Side-chain edits in a minibinder against an ESAT-6-like protein

The starting design is a helical minibinder of 80 residues that lies against the helices of its target, an ESAT-6-like protein from Actinomadura. None of these binders has been made or tested; all structures and binding effects are predictions.

Target sequence: MAEDIPGEFRIDLGVLRTAITNVTAEQTAISGDLDEIGLKMKGLSSDWNSPAFGTFEEVRTWFDKASADVLDLLGDLIIRLETSYGNYAAAESGNVGNLTT

Starting binder sequence: MTVKKVAKLVAEMLIMLFASDLSEEKREELKERIMDYIDEFFEENVDDEDLLSEETKSTVLIQAVLGVKRRILKFVEENQ

This is the structural model for those sequences.
């Protein structure tokens, strides 16, 4: 489902903070799962003796690359969310009265 | 090799890694369920693998693999 919040014109800082917290926790959990899978697959590859040995190495390479890509994407998302939070928090906290003529 | 084929091969490895204590009969039942899940996942979430960017291929693969892991662990817990 697309995260579509129609009709919401202003940022709810509480919702944004919660999103940052959730994505950060998700990245940590995903990183742990991917590390476990990757480590176990490396152990399996040393014992895998099928006609698909070259295919196994290709699969492991795909997985390692995909893992890195996803973790990078989540990291980039977290940075962007934190930047947005800081910008909106600064704007909300009182730049209104700081206008120079 | 397609992202779906990679996901299925990873799933076979995960069954060997996380479900090794199950009987052979139970592992075959699990494998059938996992392959059905992968087929359904790709049908629901991927229109055409040839059109996916490399970045999207990565996210789709990881989503499928993590979903597979969750399902394997649940099946093992339920079946010892």
């Amino acid at each position: 489902m697309a995260e579509d919040i129609p009709g919401e014109f202003r940022i709810d800082l509480g919702v944004l903070r919660t999103a940052i917290t959730n994505v950060t926790a998700e990245q940590t959990a995903i990183s742990g799962d991917l590390d476990e899978i990757g480590l176990k697959m490396k152990g399996l590859s040393s014992d895998w003796n099928s006609p698909a040995f070259g295919t196994f190495e290709e699969v492991r390479t795909w997985f390692d690359k995909a893992s890195a890509d996803v973790l990078d994407l989540l990291g980039d998302l977290i940075i962007r969310l934190e930047t947005s939070y800081g910008n909106y928090a600064a704007a909300e906290s009182g730049n209104v009265g700081n206008l120079t003529t | 090799m397609t992202v779906k084929k990679v996901a299925k091969l990873v799933a076979e490895m995960l069954i060997m890694l996380f479900a090794s204590d199950l009987s052979e009969e139970k592992r075959e039942e699990l494998k059938e369920r996992i392959m059905d899940y992968i087929d359904e996942f790709f049908e629901e979430n991927v229109d055409d693998e040839d059109l996916l960017s490399e970045e999207t291929k990565s996210t789709v693969l990881i989503q499928a693999v993590l979903g597979v892991k969750r399902r394997i662990l649940k099946f093992v817990e339920e079946n010892q």

Along binder helix 1, V3 and V6 rest on target W62, L9 meets target V59, and M13 sits among target M41, L44, F56 and V59. On binder helix 3, S58 hydrogen-bonds to target D69, I62 occupies a largely hydrophobic patch, and K69 forms salt bridges with target D33 and E36. Each candidate is made from the best design so far, called the parent, and compared with it.

1. With L9G, predicted binding is much stronger. Leucine on helix 1 rests against target V59, whereas glycine only grazes target F53 and V59. Its neighbors gain contacts: binder K8 and E12 reach target F53, and binder V10 reaches target F63. Removing the side chain probably lets the helix settle closer. This candidate becomes the parent.

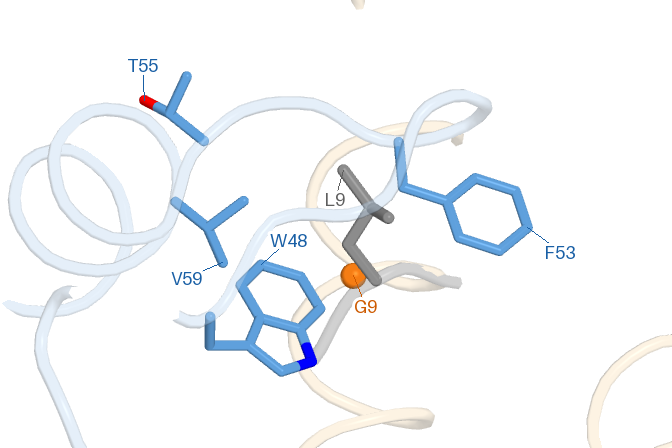
The L9G edit, with the old side chain in gray, the new residue in orange, and target W48, F53, T55 and V59 in blue. In every panel, a dashed line is a polar contact in that particular model; only those that persist from model to model count as bonds in the text.

2. The candidate carrying V3L and K8F is predicted to bind worse. Leucine keeps valine's contact with target W62, but phenylalanine finds no lasting partner where lysine lay against target F53. Binder M35 also loses that ring. Poorer coverage of target F53 may be the cost, though the two edits are not separated.

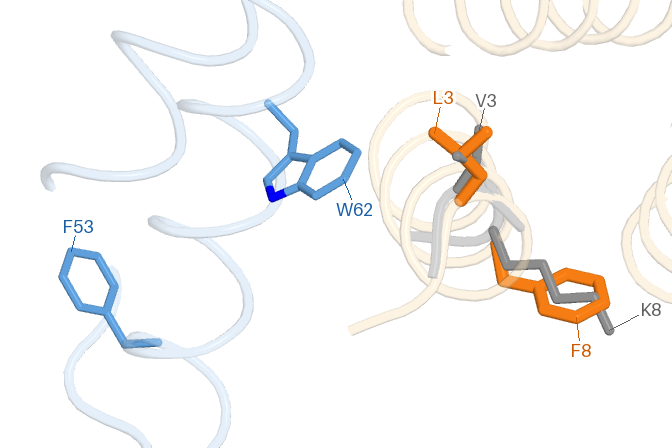
V3L and K8F beside target F53 and W62.

3. Together, M1I, K8R, S58M and K69R make the modelled interaction much weaker. Binder R69 preserves the salt bridges, but methionine at 58 trades the hydrogen bond to target D69 for added packing on target W62 and K65. Binder I1 retains only target E58, and binder R8 lets go of target F53. Any of these changes could contribute.

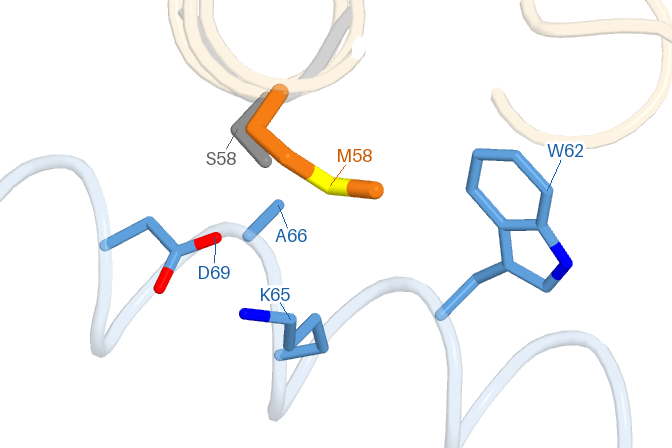
S58M with target W62, K65, A66 and D69.

4. Combining E12F, F18K, L61W and L66I gives a candidate far less likely to bind, by the model. It has no reliable placement, so only the parent's contacts offer clues. Phenylalanine cannot reproduce the side-chain hydrogen bonding available between binder E12 and target S50, and tryptophan may crowd the space binder L61 occupies beside target W62 and A66.

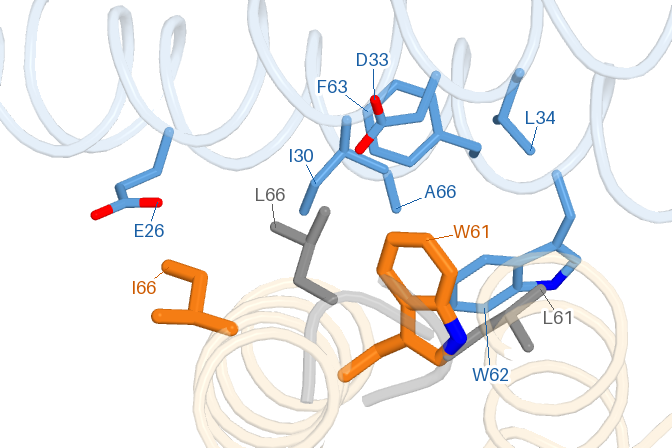
L61W and L66I near target I30, D33, W62 and A66.

5. Predicted binding is much weaker with V6L and I62A, and no dependable complex emerges. In the parent, binder V6 touches target V59 and W62, while binder I62 spans target L34, F63, A66, S67 and V70. Alanine presumably leaves that patch underfilled, and the longer leucine may add a separate misfit.

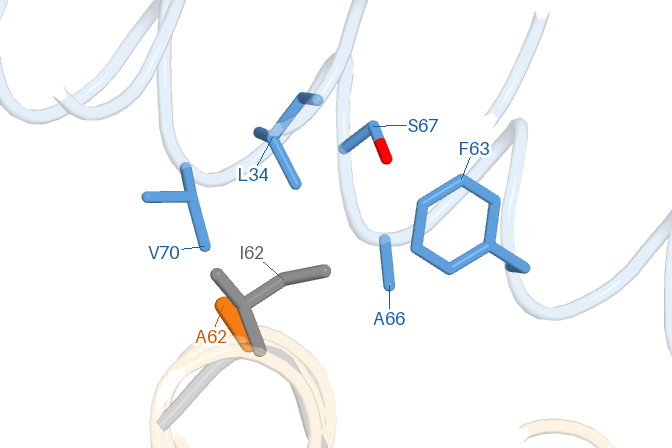
I62A, overlaid on the parent's pose, with target L34, F63, A66, S67 and V70.

6. S58Y alone is expected to give a weaker binder. Tyrosine spreads over target W62, K65, A66 and D69, but serine's hydrogen bond to that aspartate disappears. The wider contact apparently does not compensate for losing a small, well-placed polar group on helix 3.

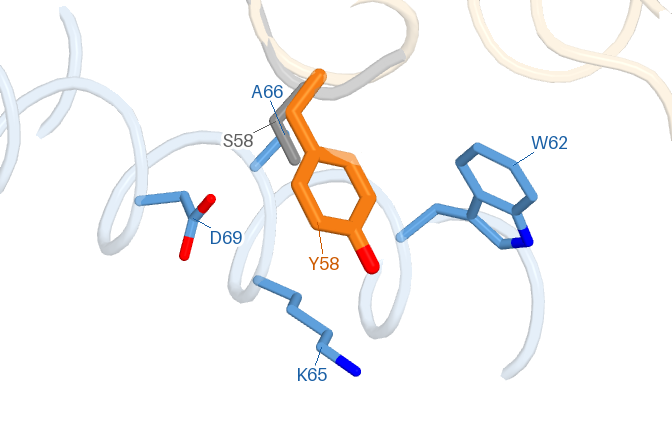
S58Y alongside target W62, K65, A66 and D69.

7. With I62A by itself, the modelled interaction gets weaker. Alanine reaches only target V70, giving up target L34, F63, A66 and S67, which suggests that isoleucine's buried hydrophobic surface matters. The setback is smaller than in candidate 5, implying that V6L adds harm in that combination.

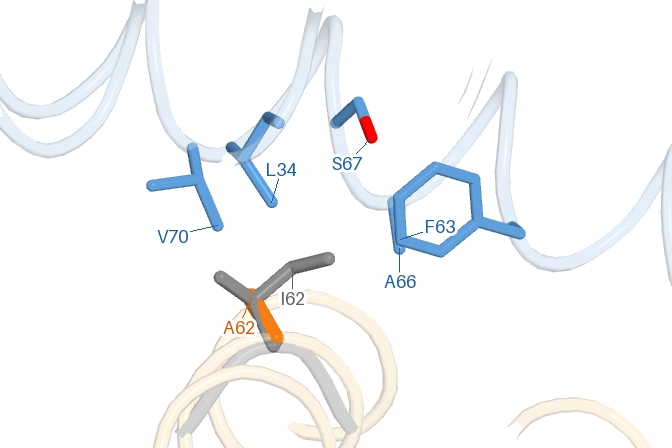
I62A facing target L34, F63, A66, S67 and V70.

8. The pair L61W and L66M is predicted to bind far worse, with no trustworthy position on the target. The parent's L61 lies against target W62 and A66, and its L66 against target I30 and D33. L61W also appears in candidate 4, making its bulk a suspect, although it is never tried alone.

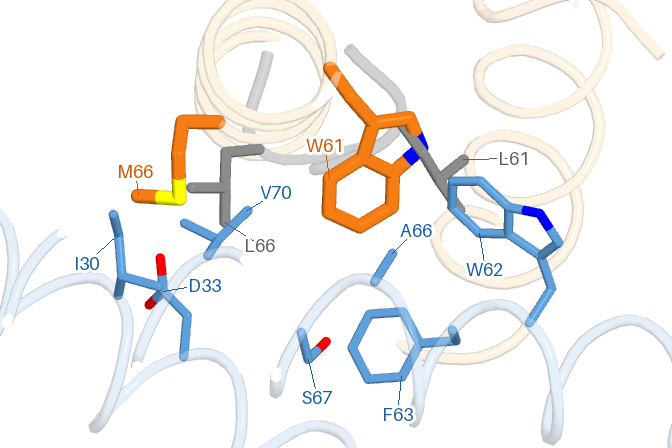
L61W and L66M near target I30, D33, W62 and A66.

9. E54K with I62F leaves the design much less likely to bind, by the model. The new contacts are uncertain. In the parent, E54 only brushes target K65, whereas I62 is surrounded by target residues. A rigid aromatic ring may fit that patch poorly, and lysine at 54 could bring two positive charges together.

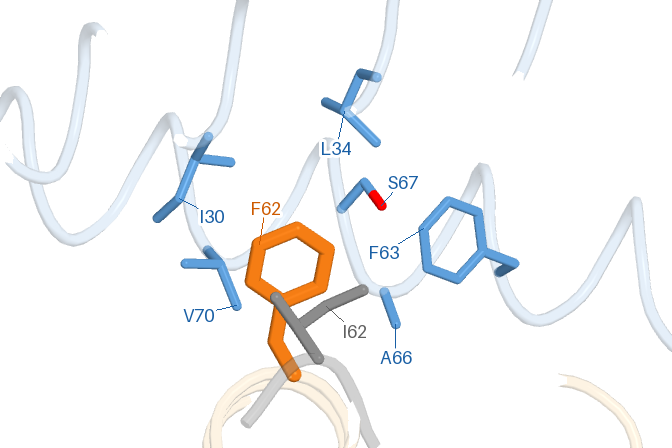
I62F among target I30, L34, F63, A66, S67 and V70.

10. A candidate with V3I, M13I, K57W and V65N is expected to be a much weaker binder, and it cannot be placed with confidence. Branched isoleucine may lack the reach of binder M13 across target M41, L44, W48, F56 and V59. Asparagine also puts a polar amide where binder V65 met target F63. The individual effects remain unresolved.

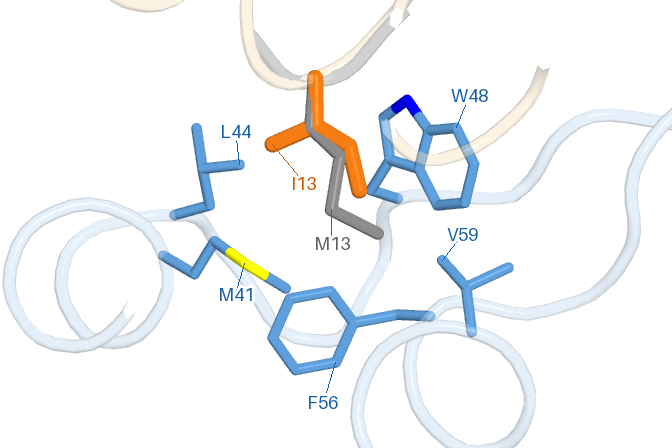
M13I, superimposed on the parent's pose, with target M41, L44, W48, F56 and V59.

11. With V6P and E12D, the modelled interaction gets stronger. Proline keeps target W62 and exchanges target V59 for F53. The shorter aspartate retains the hydrogen bond to target S50, adds one to the backbone of target A52, and touches target P51. A closer fit to this loop may explain the gain, though either edit could be responsible. Both pass into the new parent.

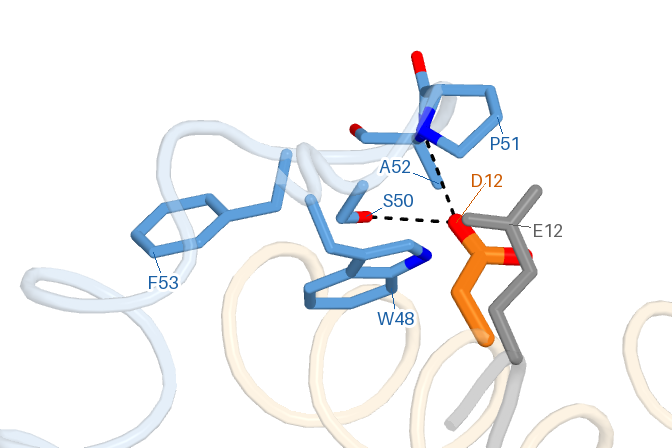
E12D beside target W48, S50, P51, A52 and F53.

12. M1L, D12T, M13F and S58Q together make predicted binding much weaker. No convincing arrangement is found. The edits replace binder D12, which hydrogen-bonds to target S50 and A52, and binder S58, which does so with target D69. They also substitute a stiff ring for flexible binder M13, so several anchors may be disturbed at once.

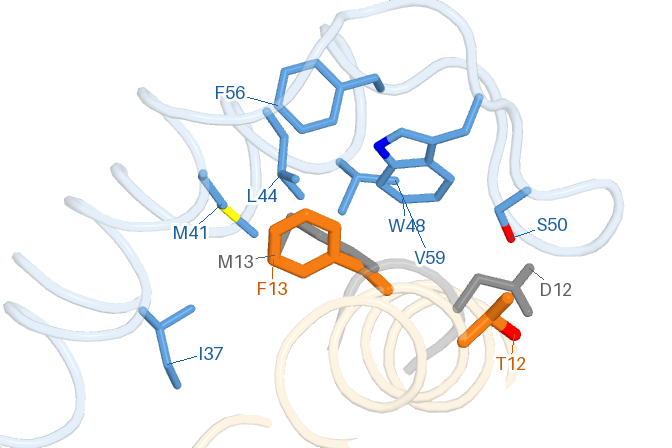
M13F and D12T near target M41, L44, W48, S50, F56 and V59.

13. The combination P6V, L17S, F18Y and E54D is predicted to bind better. Valine recovers target V59. Serine keeps target K40 while giving up target M41 and L44, and tyrosine forms a hydrogen bond to target E36 that phenylalanine's ring could not. Binder position 54 remains peripheral. More polar residues plausibly suit the charged surface around target E36 and K40, but no edit is isolated. This candidate becomes the parent.

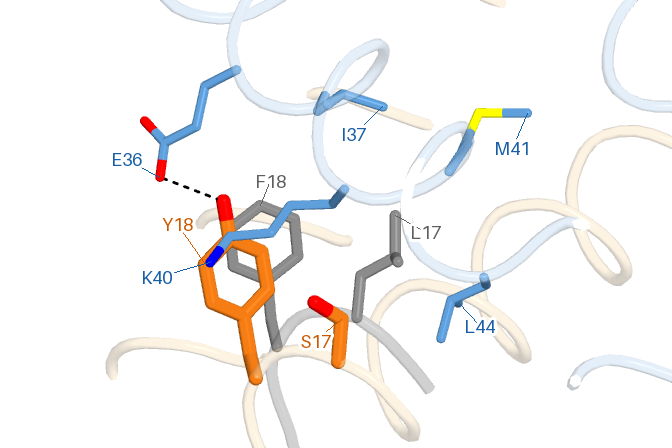
F18Y and L17S with target E36, I37, K40, M41 and L44.

14. The reversal G9L makes the modelled interaction much weaker. Leucine again presses on target V59, but binder M1, V6 and K8 lose target W62, V59 and F53, respectively. This mirrors candidate 1 and supports the idea that a large side chain here props the helix away from the target.

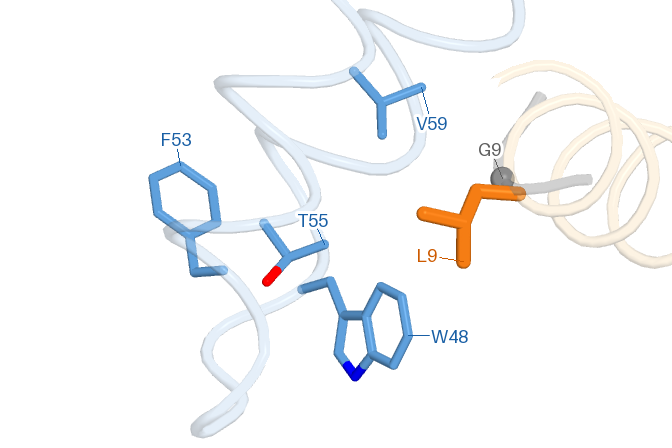
G9L opposite target W48, F53, T55 and V59.

15. With G9S, E55S, K57T and S58A, the candidate is less likely to bind, by the model. Binder S9 gains hydrogen bonds to target S50 and the F53 backbone, and binder T57 settles on target W62. However, binder A58 loses the bond to target D69, and binder S55 scarcely reaches target L73. These losses, or the added volume at binder position 9, may outweigh the new bonds.

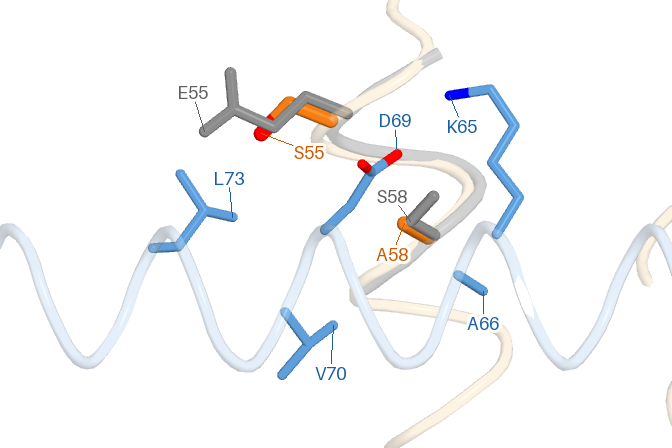
S58A and E55S beside target K65, A66, D69, V70 and L73.

16. Predicted binding is weaker after D12V and E55W. Valine still lies against target W48 and F53 but lacks the hydrogen bond that aspartate makes to target W48 in this parent. Tryptophan keeps target L73 and adds target D69. The missing polar contact is a reasonable explanation, although the tryptophan may carry its own cost.

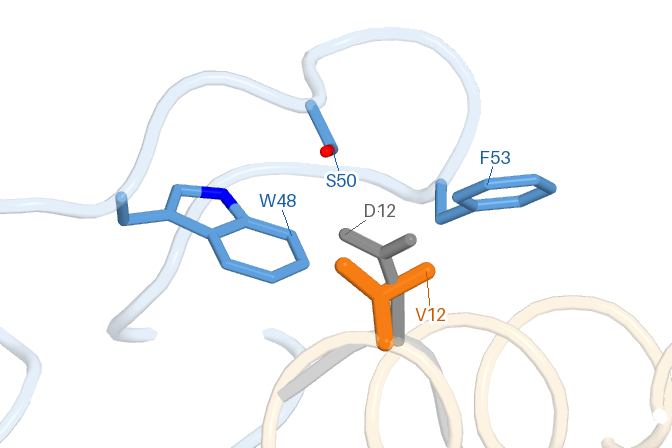
D12V with target W48, S50 and F53.

17. S58R and L61A are expected to produce a weaker binder. Arginine forms a salt bridge with target D69 but also approaches the positively charged target K65. Alanine at 61 touches target W62 instead of A66. Charge repulsion, the loss of leucine's hydrophobic surface, or both may offset the salt bridge.

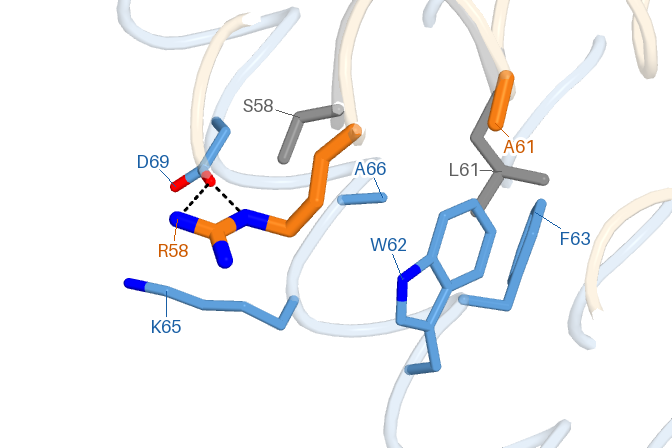
S58R and L61A near target W62, F63, K65, A66 and D69.

18. The candidate with V6I and G9K is predicted to bind far worse. Lysine reaches target T55 and V59, while isoleucine retains only target W62, and binder K5 and K8 both leave target F53. The pattern resembles G9L and again suggests crowding at binder position 9, though V6I may contribute.

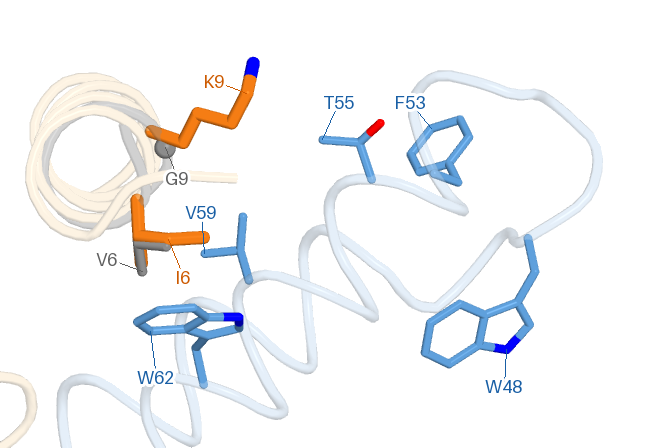
V6I and G9K with target W48, F53, T55, V59 and W62.

19. With S17W, predicted binding is much weaker. Both side chains touch target K40, so the local contacts do not explain the result. Farther away, binder M1, K5 and V10 lose target W62, F53 and F63, respectively, hinting that the large ring shifts how helix 1 sits.

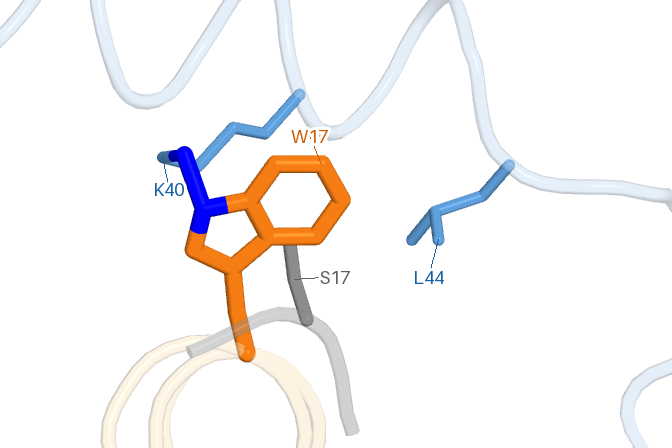
S17W beside target K40 and L44.

Candidate 13 ranks highest in the series and is predicted to bind far better than the starting design. It carries L9G, E12D, L17S, F18Y and E54D, with position 6 back at valine.

Final binder sequence: MTVKKVAKGVADMLIMSYASDLSEEKREELKERIMDYIDEFFEENVDDEDLLSDETKSTVLIQAVLGVKRRILKFVEENQ

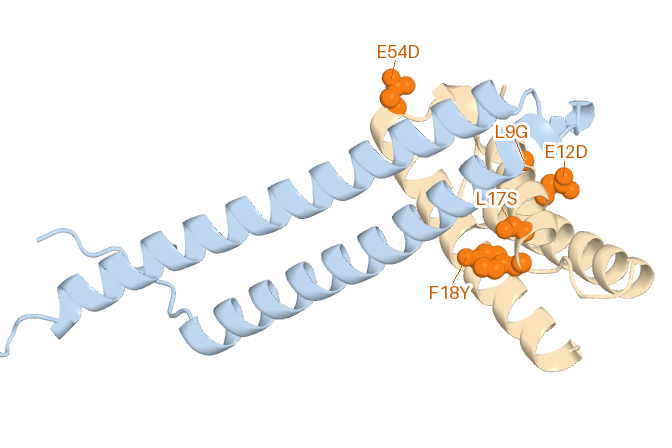
The whole final complex, with the target in pale blue, the binder in pale orange, and side chains that differ from the start as orange spheres.

Against this target, the predictions favor two closely seated helices with hydrophobic anchors and polar contacts around them. On binder helix 1, the clearest preference is glycine at 9, opposite target F53 and V59. Flexible M13 covers the hydrophobic surface around target M41 and W48. The best design also has aspartate at 12 for the target's loop, serine at 17 beside target K40, and tyrosine at 18 for target E36, although these gains come from combined edits.

On binder helix 3, the predictions favor a medium, branched hydrophobic residue at 62, with isoleucine preferred to alanine, and a small hydrogen-bonding serine at 58 facing target D69. Leucines at 61 and 66 and a lysine at 69, paired with target D33 and E36, persist in every parent. The changes to avoid, by the model, are large side chains at binder position 9, tryptophan at 17, tyrosine at 58, truncation at 62 and, less certainly, aromatic rings at 13, 61 and 62.